Scientist: The surface this binder covers combines an acidic loop, an exposed tyrosine and tryptophan, and a helix bearing another tryptophan. It belongs to a DUF7079 family protein from Xanthomonadales, possibly a single domain of it.

The target sequence is: MDARARMDLWEAFSDFFLDTELDEITFQHAARVVRRSGATRDEAEGVLWNEVFPVLYWNPQSVAGEWAGRPREWLVAHIRPSEGPARKVGPAWIVQEVEGCWEKVLEHLGSHA

The starting antibody Fv is: VH: QVQLTESGPGLVAPSQSLSITCTVSGFPLSRSAMHWVRQPPGKGLEWLVVINTLGGPFYNSALKSRLSISKDNSKSQVFLKMNSLQTDDTAMYYCARGDIMDYWGQGTTLTVSS VL: DIELTQSPATLSVTPGDSVSLSCRASQSSEGDLHWYQQKSHESPRLLIKYASQSASGIPSRFSGSGSGTDFTLSINSVETEDFGMYFCQQAGTNTITFGGGTKLEIK

Numbering runs sequentially along each chain. How does the binder sit?

Colleague: Heavy CDR-H1 meets the target loop around Thr20 and Glu21, while CDR-H2 lies along the target helix at Trp93, Gln96 and Glu97. The light chain reaches target Tyr57, Trp58, Ala92 and Trp93. Every structure and binding effect here is computed by a prediction model, not measured.

Scientist: Is there any binding benefit from the first substitution, light p.Ala91Val?

Colleague: Yes, a predicted benefit, and it becomes the current lead. In CDR-L3, alanine only grazes target Pro91, whereas valine rests against both Pro91 and Trp93. Its extra methyl groups probably fill a gap beside those rings.

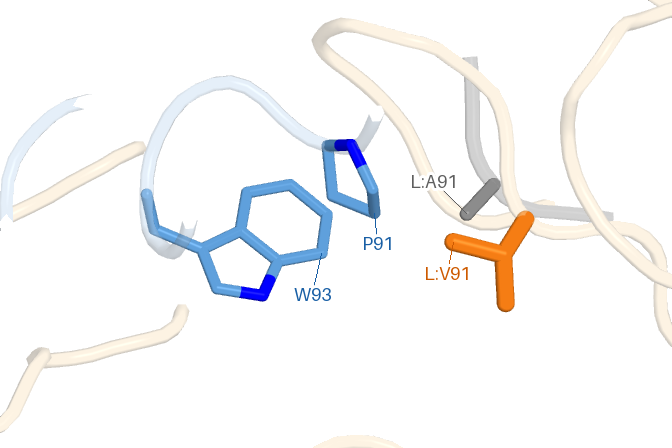
Light p.Ala91Val beside target Pro91 and Trp93, with the old side chain gray, the new one orange and target residues blue. Throughout, dashed lines are the polar contacts of just the one model drawn; the description keeps to bonds found in a majority of the models.

Scientist: Would a variant with heavy p.Phe58Pro and light p.Ser56Asp outcompete the current lead?

Colleague: No, it is predicted to lose badly. Heavy Phe58 in CDR-H2 covers target Ala92, Trp93 and Gln96, while light Ser56 in CDR-L2 has no consistent contact. The variant cannot be placed reliably. Losing the aromatic ring is the likelier cause, though the substitutions aren't separated.

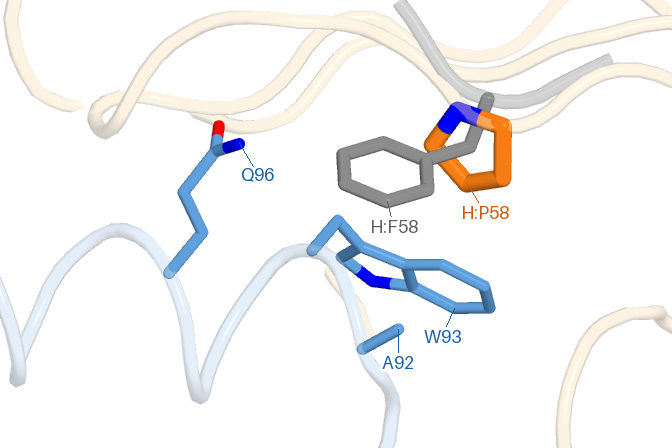
Heavy p.Phe58Pro, overlaid on the earlier design's pose, with target Ala92, Trp93 and Gln96.

Scientist: What would you expect heavy p.Asp99Asn with light p.Asn94Asp to do to binding strength?

Colleague: Probably strengthen it, so both enter the current lead. Heavy residue 99, in CDR-H3, lies against target Ile94 either way. In the starting design its aspartate sits near target Glu97, so a neutral amide may relieve repulsion. Light residue 94 gives up faint contact with target Ala92 and Trp93. Neither substitution can be credited alone.

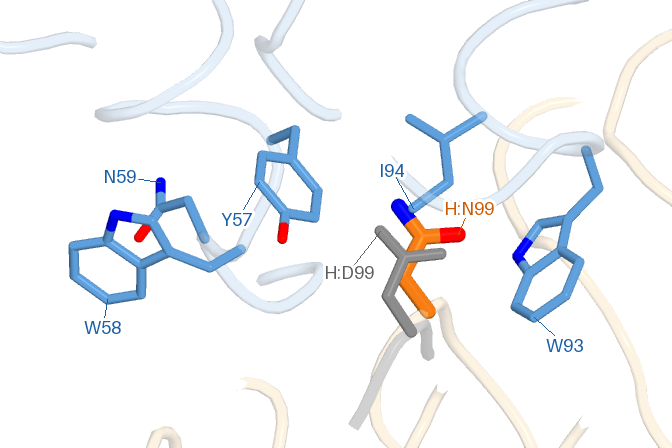
Heavy p.Asp99Asn among target Tyr57, Trp58, Asn59, Trp93 and Ile94.

Scientist: Any binding penalty from heavy p.Leu54Gln with heavy p.Asn99Leu?

Colleague: Yes, a large predicted penalty. Gln54 gains a hydrogen bond to the backbone of target Glu97 but loses leucine's packing against Gln96. Leu99 keeps target Ile94 and adds Tyr57, Trp58 and Trp93. Those contacts don't explain so large a drop, and a residue that touches more need not fit better.

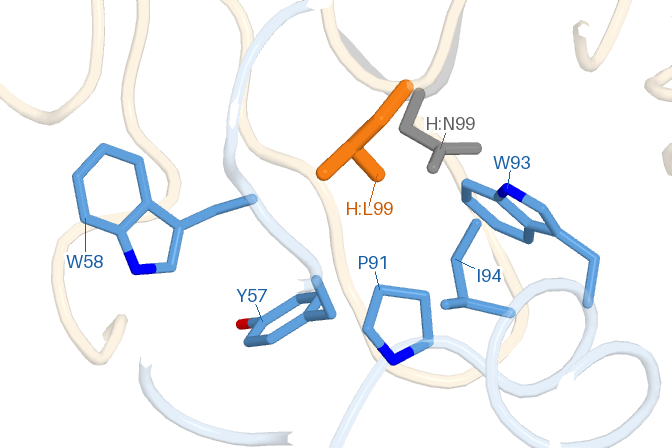
Heavy p.Asn99Leu among target Tyr57, Trp58, Pro91, Trp93 and Ile94.

Scientist: With heavy p.Phe58Leu, does the binder become less sticky?

Colleague: Yes, far less sticky in the prediction. Leucine retains target Trp93 but loses Ala92 and Gln96, and the binder shifts position. Being hydrophobic seems insufficient here: the broad, flat ring apparently spans the helix in a way leucine cannot.

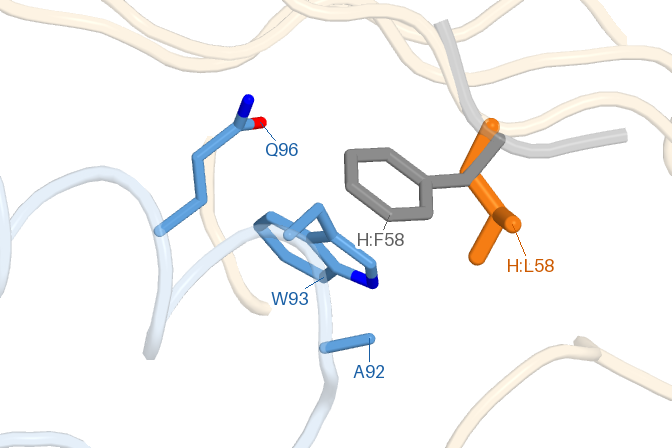
Heavy p.Phe58Leu with target Ala92, Trp93 and Gln96.

Scientist: Any benefit from heavy p.Arg31Ser with heavy p.His35Gly?

Colleague: None. The pair is a severe predicted liability. Heavy Arg31 lies along target Asp19, Thr20 and Glu21, and its backbone hydrogen-bonds to Gln61. Heavy His35 just brushes target Trp93. The variant has no dependable binding pose. Glycine might undermine the support beneath the loops, but either substitution could contribute.

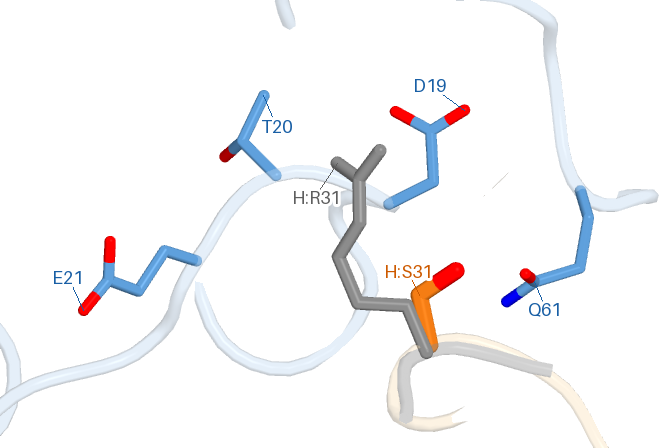
Heavy p.Arg31Ser, overlaid on the earlier design's pose, with target Asp19, Thr20, Glu21 and Gln61.

Scientist: Would heavy p.Arg31Asn with light p.Gly92Ser outcompete the current lead?

Colleague: Plausibly not; they look evenly matched in the model, so the lead stays. Of arginine's contacts, heavy Asn31 keeps only target Thr20. Light residue 92 skims target Pro91 and Trp93 either way. Arginine's positive charge looks suited to the acidic loop, yet seems dispensable.

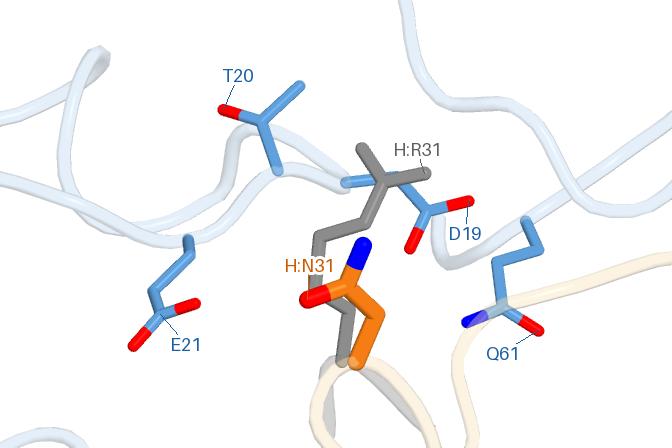
Heavy p.Arg31Asn with target Asp19, Thr20, Glu21 and Gln61.

Scientist: What should heavy p.Thr53Ile do to binding, if anything?

Colleague: Probably weaken it. This CDR-H2 threonine hydrogen-bonds to target Glu97 through both backbone and side chain. Isoleucine keeps the backbone bond and the packing but has no hydroxyl, which likely leaves the carboxylate short of a partner.

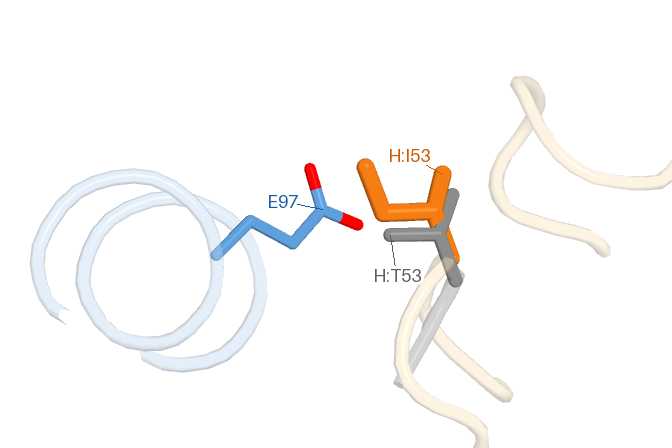
Heavy p.Thr53Ile beside target Glu97.

Scientist: Is there a penalty for heavy p.Arg31Tyr with heavy p.Thr53Asn?

Colleague: Yes, a predicted penalty. Tyr31 still lies along target Asp19, Thr20 and Glu21 but loses the bond to Gln61. Asn53, although polar, lacks threonine's side-chain bond to target Glu97. The binder also shifts, and heavy Leu54 leaves target Gln96. Blame can't be apportioned, but the result fits a preference for threonine's hydroxyl.

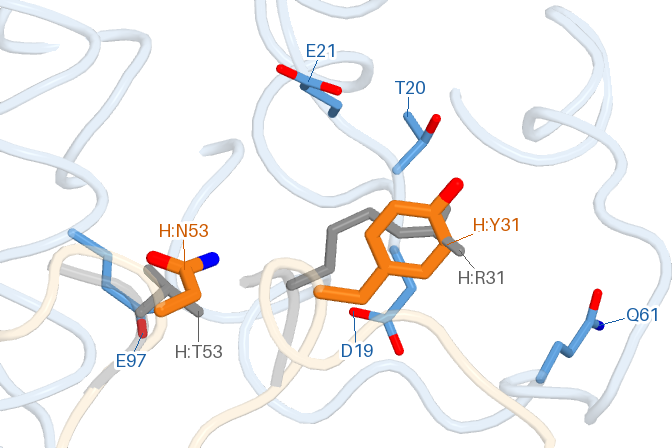
Heavy p.Arg31Tyr and p.Thr53Asn with target Asp19, Thr20, Glu21, Gln61 and Glu97.

Scientist: Do heavy p.Ser32Thr and heavy p.Asn52Thr together make the binder less sticky?

Colleague: Yes, it is predicted to be much less sticky. Ser32 hardly reaches target Gln61, but Asn52 hydrogen-bonds to target Gln96 and the Trp93 backbone while nestling against Trp93 and Glu97. No trustworthy pose emerges for the variant. Threonine may be too short to replace that amide, though this step doesn't isolate it.

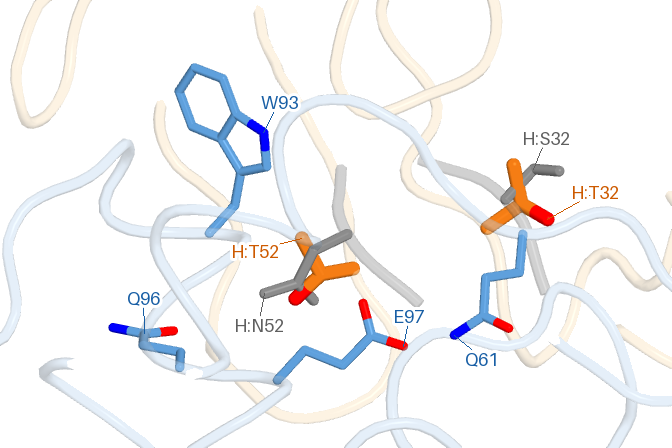
Heavy p.Asn52Thr and p.Ser32Thr with target Gln61, Trp93, Gln96 and Glu97.

Scientist: Does heavy p.Gly56Glu bring any benefit?

Colleague: No predicted benefit and no harm, so it isn't kept. Glycine in CDR-H2 scarcely meets target Gln96, and glutamate leans against it. Perhaps the added contact is too exposed to matter.

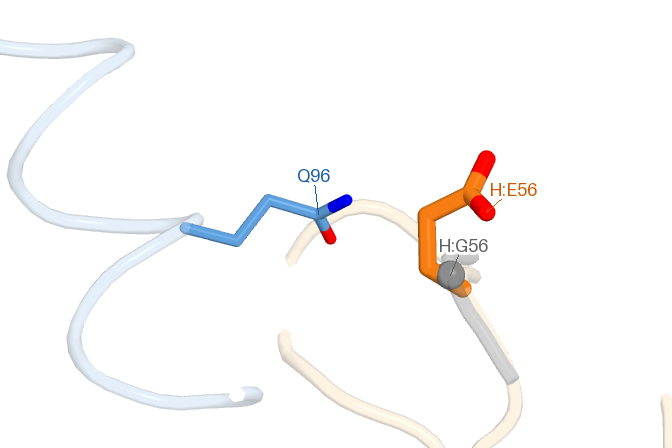
Heavy p.Gly56Glu beside target Gln96.

Scientist: Would heavy p.Gly56Ser with light p.Ile96Met beat the current lead?

Colleague: Plausibly not; the prediction is about level, and the lead stands. Heavy Ser56 adds a hydrogen bond to target Gln96, which may merely replace one to water. Light Met96 in CDR-L3 contacts target Trp93 as isoleucine does, so either hydrophobic side chain seems acceptable.

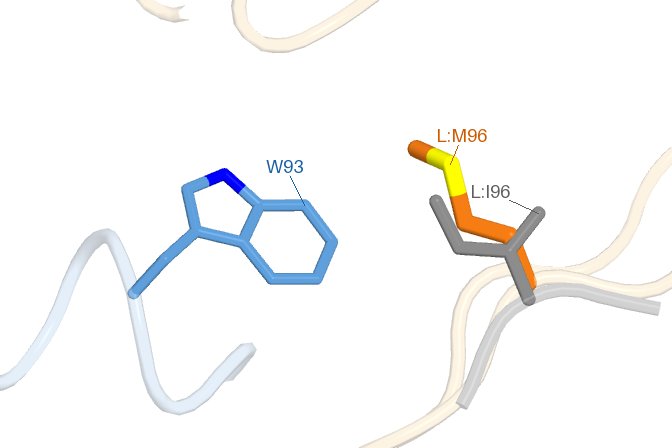
Light p.Ile96Met beside target Trp93.

Scientist: What do you expect from heavy p.Ser32Thr with heavy p.Val50Met?

Colleague: Probably weaker binding. Thr32 loses serine's faint touch on target Gln61, and Met50 in CDR-H2 meets target Trp93 just as valine does. The contacts say little about why. Crowding is possible at either position, and both variants carrying Thr32 fall behind.

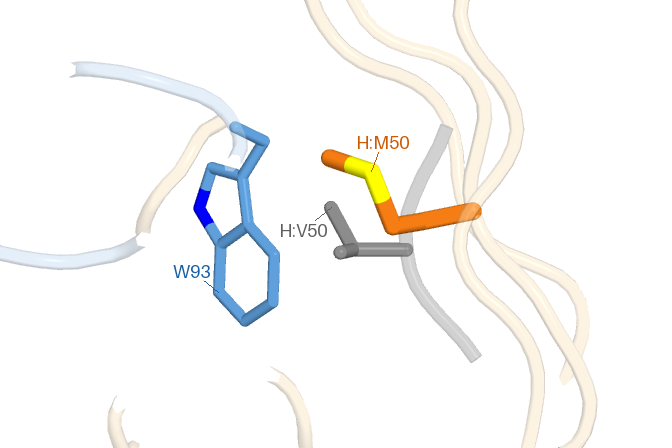
Heavy p.Val50Met beside target Trp93.

Scientist: Any penalty from heavy p.Val50Asn with heavy p.Ile100Trp?

Colleague: Yes, a large one is predicted. Asn50 still touches target Trp93 but puts a polar amide against its ring. In CDR-H3, Ile100 only grazes target Trp58, while tryptophan presses against Tyr57 and Trp58. Burying the amide or accommodating the bulky ring could each be costly.

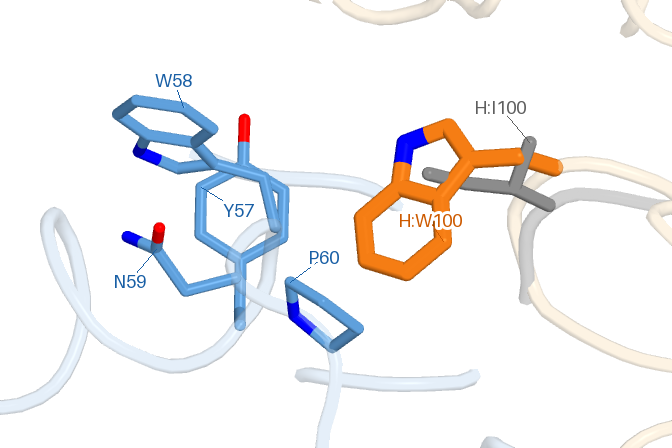
Heavy p.Ile100Trp among target Tyr57, Trp58, Asn59 and Pro60.

Scientist: With heavy p.Arg31Asn alone, is the binder less sticky?

Colleague: No, about equally sticky in the model, and the lead keeps arginine. Asparagine only skims target Asp19, Thr20 and Glu21, and the bond to Gln61 disappears. Arginine's contacts therefore seem to add little, which casts more suspicion on heavy p.His35Gly in the earlier pair, although serine is never tested alone.

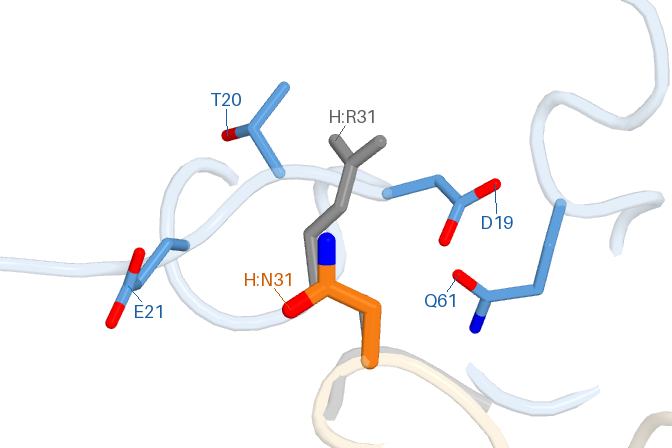
Heavy p.Arg31Asn alone, with target Asp19, Thr20, Glu21 and Gln61.

Scientist: Is anything gained from heavy p.Ala33Gln with light p.Glu30Phe?

Colleague: Yes, a predicted benefit, and both join the current lead. In CDR-H1, Ala33 just brushes target Trp93, whereas glutamine reaches Ile94 and Glu97 and hydrogen-bonds to Glu97. In CDR-L1, Glu30 hardly meets target Val89, whereas phenylalanine covers Val89, Gly90 and Pro91. An amide suits a carboxylate and a ring suits a nonpolar patch, so either or both may help.

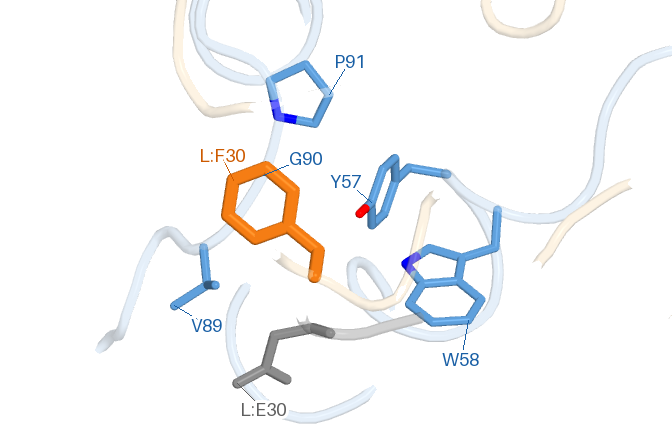
Light p.Glu30Phe with target Tyr57, Trp58, Val89, Gly90 and Pro91.

Scientist: Would light p.Leu33Phe with light p.Thr93Asp outcompete the current lead?

Colleague: Plausibly not; they are predicted to be evenly matched, so neither substitution is kept. Light residue 33 has no lasting target contact in either form. Light Asp93 retains threonine's backbone-to-backbone hydrogen bond with target Ala92, which needs no particular side chain. Light Asp32 loses its bond to target Tyr57 without evident net cost.

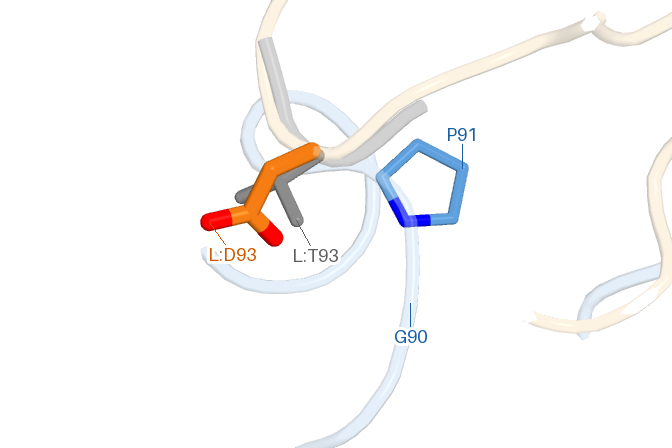
Light p.Thr93Asp near target Gly90 and Pro91.

Scientist: Which design comes out best overall?

Colleague: The one carrying heavy p.Ala33Gln and p.Asp99Asn with light p.Glu30Phe, p.Ala91Val and p.Asn94Asp. It is predicted to bind far better than the start, with a confidently modelled interface.

Its sequence is: VH: QVQLTESGPGLVAPSQSLSITCTVSGFPLSRSQMHWVRQPPGKGLEWLVVINTLGGPFYNSALKSRLSISKDNSKSQVFLKMNSLQTDDTAMYYCARGNIMDYWGQGTTLTVSS VL: DIELTQSPATLSVTPGDSVSLSCRASQSSFGDLHWYQQKSHESPRLLIKYASQSASGIPSRFSGSGSGTDFTLSINSVETEDFGMYFCQQVGTDTITFGGGTKLEIK

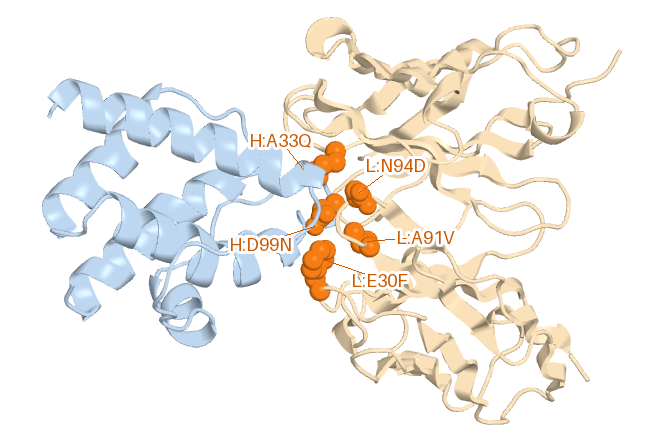
The whole final complex, with the target pale blue, the binder pale orange and side chains that differ from the start as orange spheres.

Scientist: So what does this target want from a binder?

Colleague: The predictions favor a close fit around the target stretch from Val89 to Glu97. Its nonpolar part suits an aromatic ring at heavy 58 and compact valine at light 91, the best-isolated gain. Heavy Val50 and light Ile96 add hydrophobic packing against target Trp93, while light Phe30 covers target Val89 through Pro91.

Around target Gln96 and Glu97, they favor neutral hydrogen-bonding side chains: heavy Thr53 most clearly, along with heavy Asn52, Gln33 and Asn99, with heavy Leu54 packing alongside. Evidence for those others comes from paired substitutions.

Heavy 31 tolerates asparagine, and heavy 56 and light 92 and 93 accept the replacements tried, without predicted gain. The predictions argue against removing the heavy Phe58 ring or Thr53 hydroxyl. Less certainly, they discourage negative charge near target Glu97, larger hydrophobic residues at heavy 99 and 100, and disturbing heavy Ser32, His35 or Val50. Extra contacts alone are no guarantee of better predicted binding.